The target was a putative 6-carboxy-5,6,7,8-tetrahydropterin synthase from Methanocaldococcus jannaschii: MMLELNGLHAGLRFSSAHIVFGHPTCGVIHGHSYYVDVKLYGERAGDFKFVCDFKIIKKIVKEICDELDHKLILPKNHEHVYYELRDKTLYFKYENKEYSIPVEDVILLPIPSTTAEDLAIYFANEIADRLKNLGFSNINWIEVSINEGIGQGACYRKYLEVK

The starting design was an 82-residue minibinder: DEMRRIAIEIFRENKDLFLKPEQDSSIPIRYKEKDGEYLYTVERFFDKNDNLRLLVVRKFDSDGKKVGKSVVLDYEEDLKDV

Backbone model:
């Protein structure tokens, strides 16, 4: 049984800045208005025979969006970005570009880049972890679409072990 | 200043979680206050030796709206004796 959240209609959005380090046009600080679509596939369970209550999955996705909202998103695991904490300022360097940003303005994600593809993986992993912590074991896969605007985005499907 | 006090209490109650350098994003903590439950997110910054240096604590209401300014806690100044 499949459930679907349309992020645009459900208000699952965040506005953030990022850098695609090394990219000829996206390798500068720039922003997007993102929205997030989610599909869950699983077995019906519990008293109401749901795959997952829509309120639960919507709340999870909204919380992740709100954590990213109004931040400079940075890839903690990027192979070529050097990071250094200098008092309450995060210094980071990629090739000849150097930045110093207050720590409260950034969010470092455990991903190798901030492309829509890696954000989709990040969301899928976070959703999976939060559902597991709530005791869900009936979900076969999670699909996340990260949209950078209408008609552009990336989609990732994370398969989960059940039973 | 109430948010700062709560942020320090959240650290006190979760020391083992916050002191270990792992590849986690911000750590979500639910905290119950007199007027309801809030979501606090705790982003950690470590030095080059994997010692905790800063926490950036953000508070969100039940609608997901950020409440107040972010609280930045320094380990040596605010946390080491907690």

The binder laid its strands across a mixed surface. Target Leu85, Leu90, Val103, Val106, Ile107 and Leu108 offered nonpolar side chains, while the target's helices presented acidic Glu63, Asp66, Glu67 and Glu126 along with basic Lys59, Lys62 and Arg130. All structures here were predicted, and each outcome was computed from the modelled interface, not measured.

Each round mutated the best binder so far, called the reference.

## Round 1: Arg58Gln

Binder Arg58, on strand 3, hydrogen-bonded to the backbone of target Glu104 and Val106 but lay against the similarly charged target Lys71. Glutamine was predicted to be tolerated, and the reference stood. Gln58 made no lasting contact, and other contacts shifted. Relief from repulsion may have offset the lost hydrogen bonds.

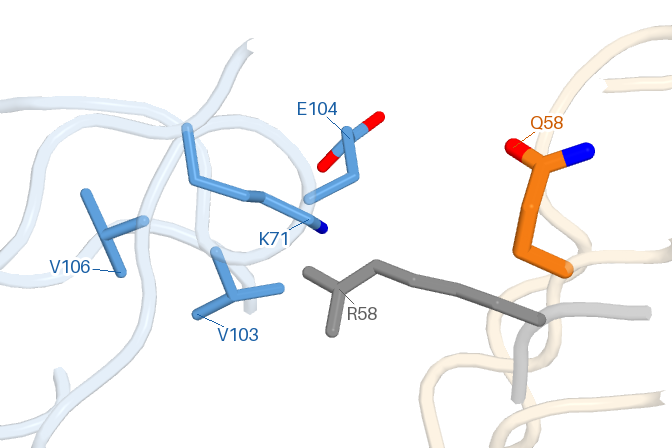
Arg58Gln with target Lys71, Val103, Glu104 and Val106, showing the old side chain in gray, the new in orange and target residues in blue. Here and below, any dashes link polar atoms that lie close in one sampled model; a bond that most other predictions lack is treated as absent in the text.

## Round 2: Glu43Gln/Phe45Leu/Leu54Ala

On binder strand 2, Glu43 touched target Ile107 and bonded to the Leu108 backbone, while Phe45 nestled among target Leu85, Leu90, Val103, Val106 and Leu108. Binder Leu54, on strand 3, met target Leu85, Lys88 and Val103. The variant scored below the reference. It could not be placed reliably on the target, leaving its contacts unknown. Shrinking the nonpolar side chains was a plausible cause, but no single mutation could be blamed.

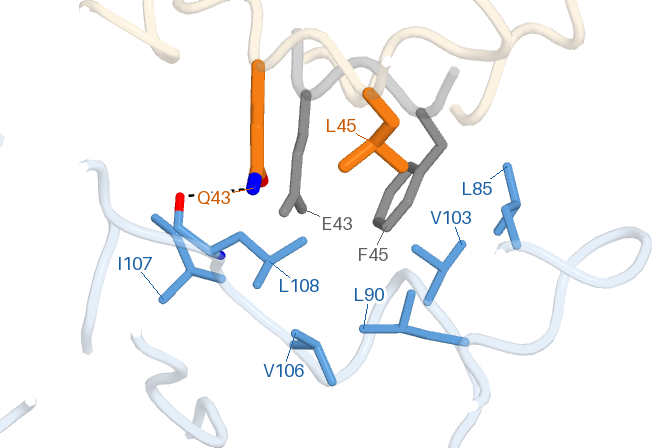
Phe45Leu and Glu43Gln with target Leu85, Leu90, Val103 and Val106 to Leu108.

## Round 3: Gln23Tyr

Gln23, in a binder loop, only grazed target Lys76 and Pro110. With tyrosine the modelled interaction was essentially unchanged, and the mutation was not kept. The ring found no stable partner. Binder Asp24 gained a salt bridge to target Lys76 while binder Arg30 lost its bridge to target Glu63, among other shifts that may have cancelled out.

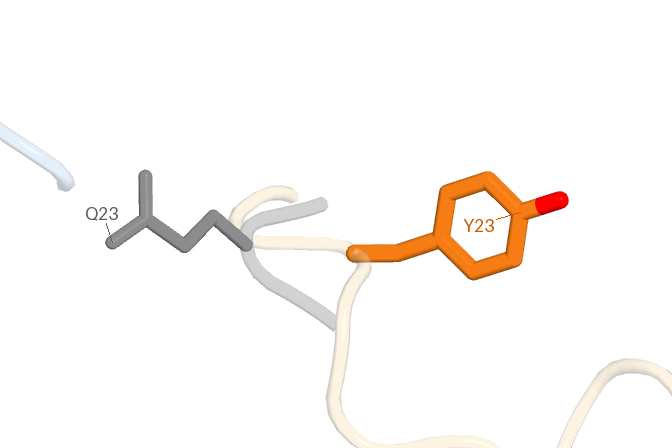
Gln23Tyr, with the old binder overlaid on the new pose and no target residue near enough to draw.

## Round 4: Pro28Arg

Binder Pro28, on strand 1, made only glancing contact with target Glu67. The modelled interaction got stronger with arginine, and this variant became the reference. Arg28 formed a salt bridge with target Glu126 and lay against target Arg130. Reaching the acidic partner with a long, positive side chain probably outweighed the like charge nearby.

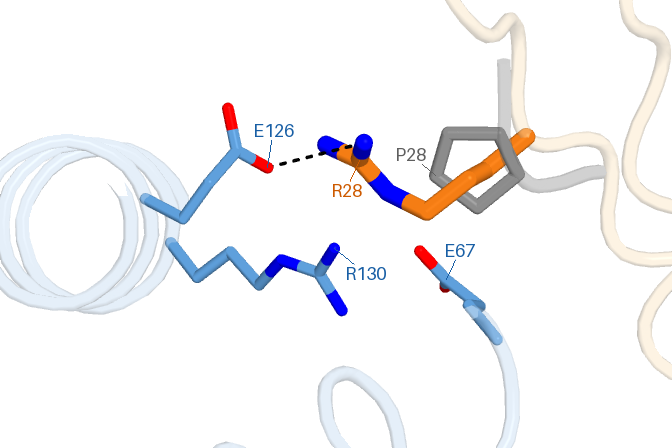
Pro28Arg with target Glu67, Glu126 and Arg130.

## Round 5: Ser25Asn/Ser26Ile/Ser70Ala

Binder Ser25, in a loop, and Ser26, on strand 1, had no consistent partners, and loop residue Ser70 merely brushed target Glu104. The combination scored above the reference, and all three mutations were carried forward.

Asn25 rested against target Lys76 and hydrogen-bonded to the Leu108 backbone, Ile26 met target Ile107, and Ala70 stayed peripheral. Binder Arg28 also gained a hydrogen bond to target Tyr122. The new backbone bond and nonpolar packing were likely contributors, though their effects were not separated here.

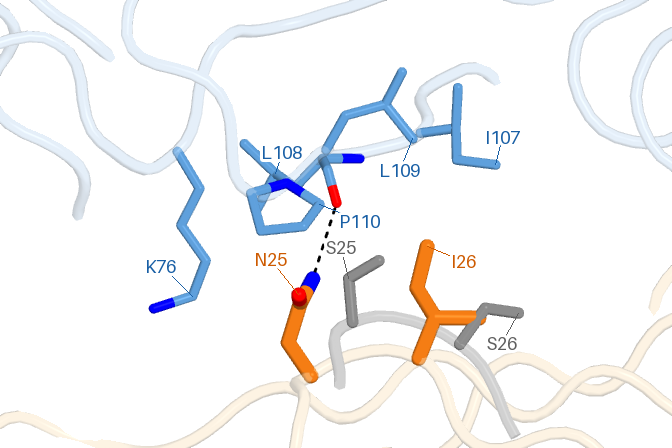
Ser25Asn and Ser26Ile with target Lys76 and Ile107 to Pro110.

## Round 6: Lys48Leu

From a binder loop, Lys48 lightly touched target Tyr82 and Glu84. Leucine scored level with the reference and was not adopted. It leaned on target Glu84, a charged partner that presumably offered a nonpolar side chain little reward.

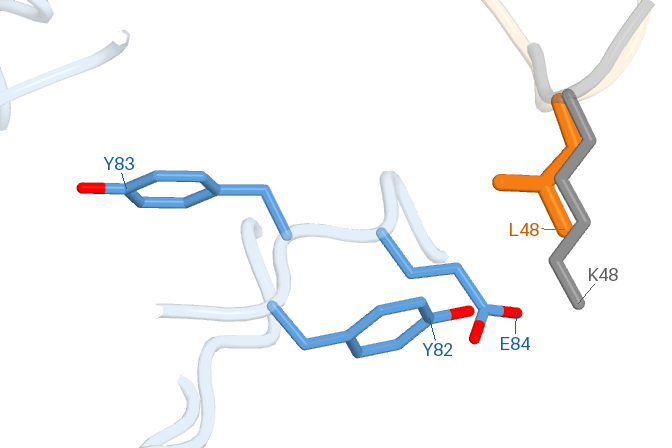
Lys48Leu with target Tyr82, Tyr83 and Glu84.

## Round 7: Lys20Asp

Binder Lys20 sat in a loop without any persistent target contact. Aspartate was predicted to be slightly advantageous and joined the reference. Asp20 had no partner either, so the contacts did not explain this small gain.

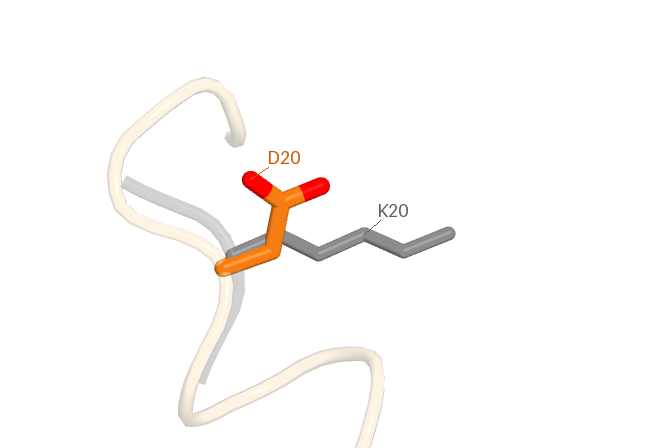
Lys20Asp, with no target residue close enough to be shown.

## Round 8: Asn25Trp/Phe45Leu/Ser62Gln

Binder Asn25 engaged target Lys76 and the Leu108 backbone, binder Phe45 covered target Leu85, Leu90 and Val103, and binder loop residue Ser62 skimmed target Lys59. The modelled interaction got weaker.

Trp25 spread over target Ile107, Leu109, Pro110 and Tyr122 without the backbone bond, and binder Ile26 lost its hold on target Ile107. Leu45 no longer reached target Leu90, and Gln62 had no regular partner. Any of these losses might have outweighed tryptophan's broader packing.

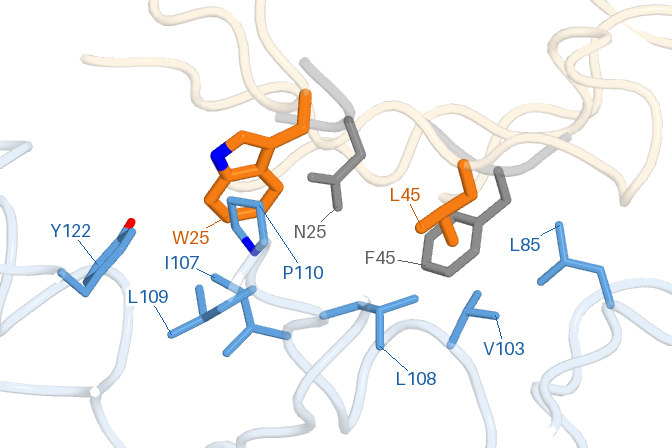
Asn25Trp and Phe45Leu with target Leu85, Val103, Ile107 to Pro110 and Tyr122.

## Round 9: Leu54Gln

Binder Leu54 fitted against target Leu85, Lys88 and Val103. Glutamine scored far below the reference. It still touched target Leu85 and added a hydrogen bond to the Asp87 backbone, but gave up Lys88 and Val103. Burying an amide costs it favorable interactions with water, and the new bond probably repaid neither that cost nor the lost hydrophobic packing.

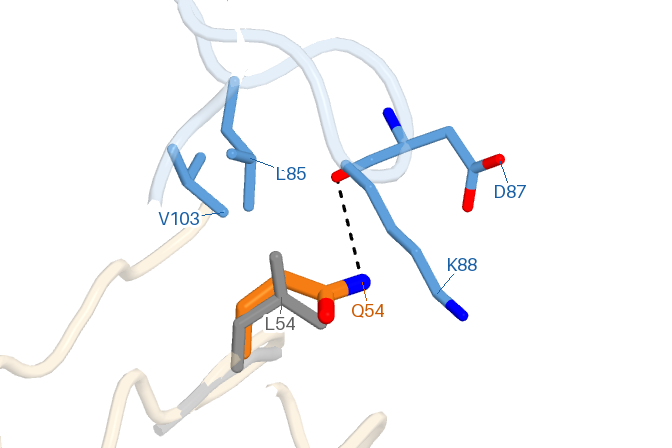
Leu54Gln with target Leu85, Asp87, Lys88 and Val103.

## Round 10: Leu39Gln

Binder Leu39, on strand 2, lay against target Glu63. The mutation was predicted to be damaging. Gln39 exchanged that contact for a hydrogen bond to target Glu67, and a backbone hydrogen bond from binder Lys66 to target Asp66 disappeared. Glutamate has a nonpolar stem, and leucine's fit against it may have been worth more than a polar bond competing with water.

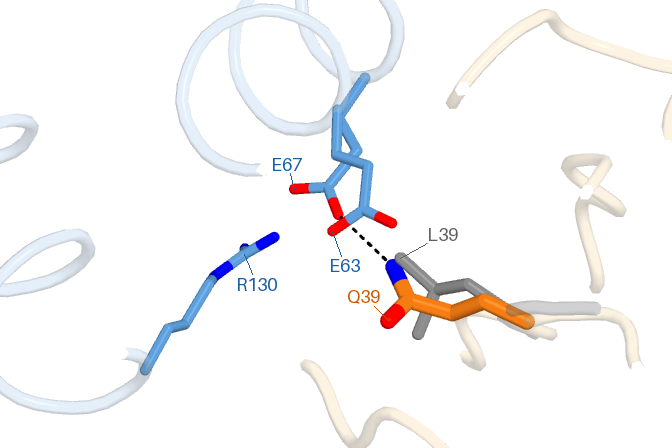
Leu39Gln with target Glu63, Glu67 and Arg130.

## Round 11: Pro21Lys/Leu39Phe/Arg53Lys

In the binder, loop residue Pro21 had no settled contact, Leu39 touched target Glu63, and Arg53 on strand 3 touched target Leu85. Together the mutations weakened the modelled interaction. Lys21 remained unengaged, Lys53 kept target Leu85, and Phe39 spanned target Glu63 and Glu67, while binder Lys66 again lost its backbone bond. The ring may have been too bulky, but its effect was not isolated.

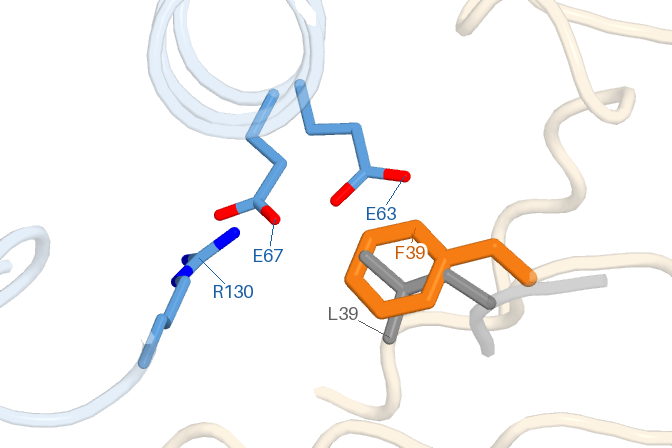
Leu39Phe with target Glu63, Glu67 and Arg130.

## Round 12: Asn25Tyr

Binder Asn25 lay beside target Lys76 and hydrogen-bonded to the Leu108 backbone. Tyrosine scored below the reference. It touched the same target residues but without the hydrogen bond, and binder Lys66 lost its bond too. Like round 8, this suggested that aromatic bulk was a poor substitute for a small, well-placed amide.

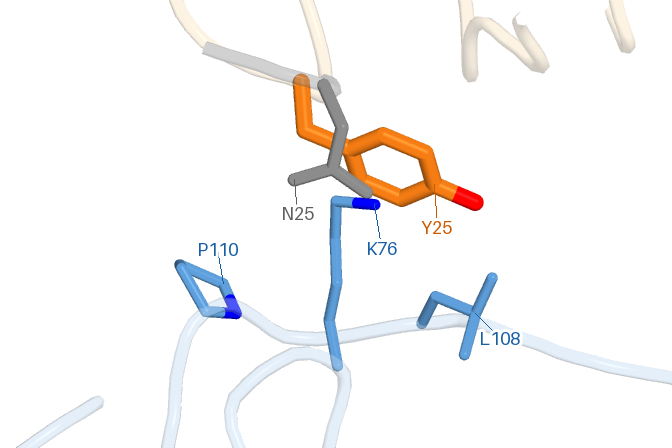
Asn25Tyr with target Lys76, Leu108 and Pro110.

## Round 13: Leu39Phe/Lys48Glu/Asp61Arg

Binder Leu39 rested on target Glu63. In the binder's loops, Lys48 grazed target Tyr82 and Asp61 had no stable partner. This set was predicted to be damaging. Phe39 moved from target Glu63 to Glu67, neither new charge engaged the target, and binder Lys66 lost its backbone bond. Sharing Phe39 with round 11 made the ring a suspect, although the charge reversals could also have mattered.

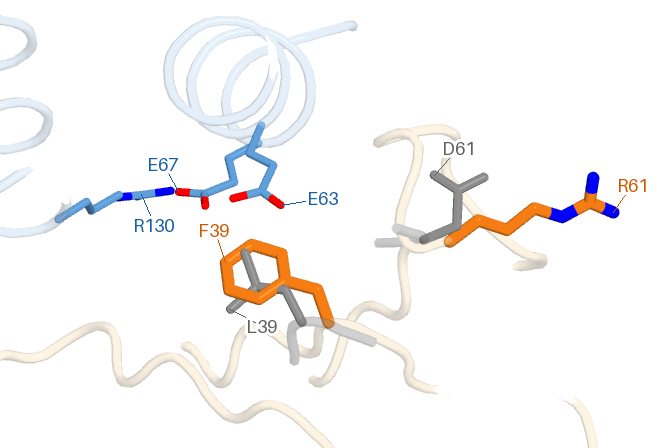
Leu39Phe and Asp61Arg with target Glu63, Glu67 and Arg130.

## Round 14: Glu43Ala

Binder Glu43 hydrogen-bonded to the backbone of target Leu108. Trimming it to alanine was predicted to be tolerated, and the reference stayed as it was. Ala43 lost the contact, while binder Lys48 gained a hydrogen bond to target Tyr82. Either the original bond contributed little or the new one compensated.

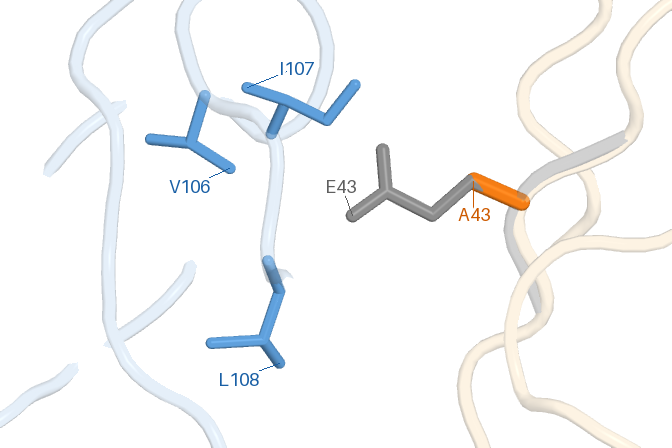
Glu43Ala with target Val106, Ile107 and Leu108.

## Round 15: Ala70Arg

Binder Ala70 only just reached target Glu104 from its loop. With arginine, the modelled interaction got weaker. Arg70 lay along target Glu104 and formed a salt bridge with it, but Val72 on binder strand 4 lost contact with target Lys88 and Val103. The charge pair apparently came at the expense of more valuable packing.

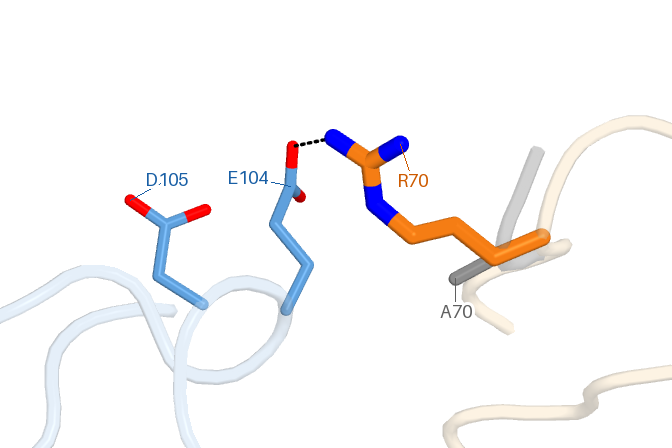
Ala70Arg with target Glu104 and Asp105.

## Round 16: Arg28Pro/Leu54Ala/Asp63Asn

In the reference, binder Arg28 formed salt bridges with target Glu67 and Glu126, bonded to Tyr122 and lay against Arg130. Binder Leu54 covered target Leu85, Lys88 and Val103, and binder loop residue Asp63 brushed target Lys59 and Lys62. The variant scored far below the reference.

Pro28 held none of arginine's contacts, Ala54 scarcely reached target Leu85, and Asn63 behaved much like aspartate. Rounds 4 and 9 pointed to positions 28 and 54 as the likely causes, in unknown proportion.

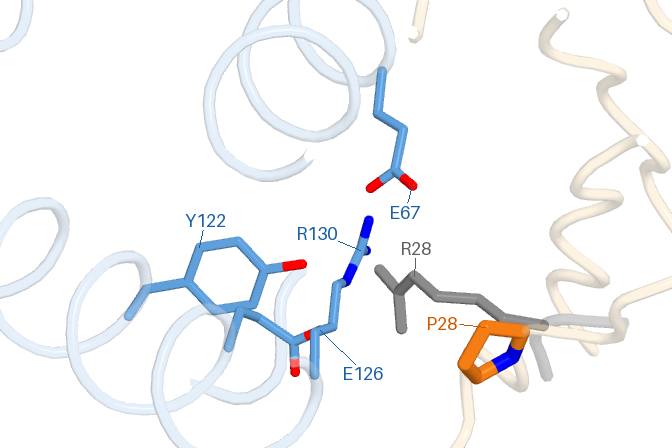
Arg28Pro with target Glu67, Tyr122, Glu126 and Arg130.

## Round 17: Lys65Tyr

Lys65, in a binder loop, made faint contact with target Asp66. Tyrosine left the modelled interaction about the same and was not retained. Its ring settled against target Lys62, a contact perhaps too peripheral to matter.

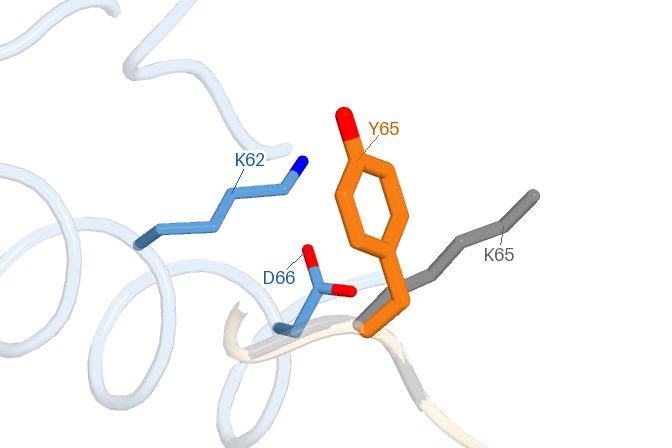
Lys65Tyr with target Lys62 and Asp66.

## The final design

The best design was the reference established in round 7: DEMRRIAIEIFRENKDLFLDPEQDNIIRIRYKEKDGEYLYTVERFFDKNDNLRLLVVRKFDSDGKKVGKAVVLDYEEDLKDV

It carried Lys20Asp/Ser25Asn/Ser26Ile/Pro28Arg/Ser70Ala and scored far above the start, with a confidently predicted interface.

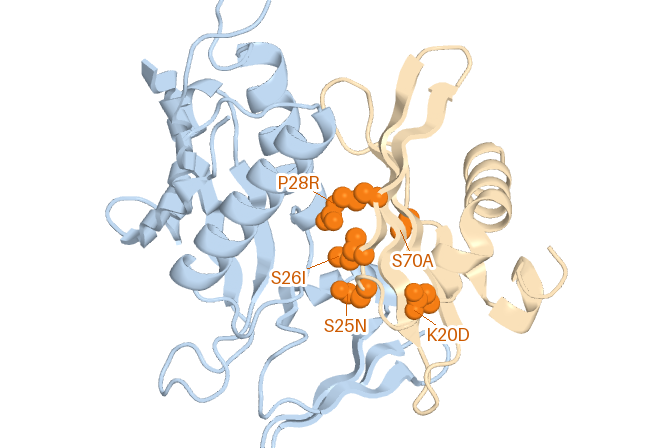
The whole final complex, with the target in pale blue, the binder in pale orange and side chains that differ from the start as orange spheres.

## What the predictions favored

The predictions favored hydrophobic cover over target Leu85, Leu90 and Val103. Leucine at binder position 54 had the clearest support. Binder Phe45 and Val72 also appeared useful, although Phe45 was changed only in combinations and Val72 was never mutated.

Around that patch, the preferred binder had arginine at 28 to reach target Glu67, Tyr122 and Glu126, asparagine at 25 to bond to the target Leu108 backbone, and leucine at 39 against target Glu63. Binder Ile26, against target Ile107, belonged to a favorable combination. Binder positions 23, 43, 48, 58 and 65 each accepted a substitution with little predicted effect.

The results argued against a polar residue at binder position 54 or 39, an aromatic ring at 25 and arginine at 70. Less directly, they disfavored smaller side chains at 45 and 54 and phenylalanine at 39. A new hydrogen bond or salt bridge tended to score poorly when it displaced existing nonpolar packing, so the predictions favored adding contacts from underused positions while keeping that packing intact.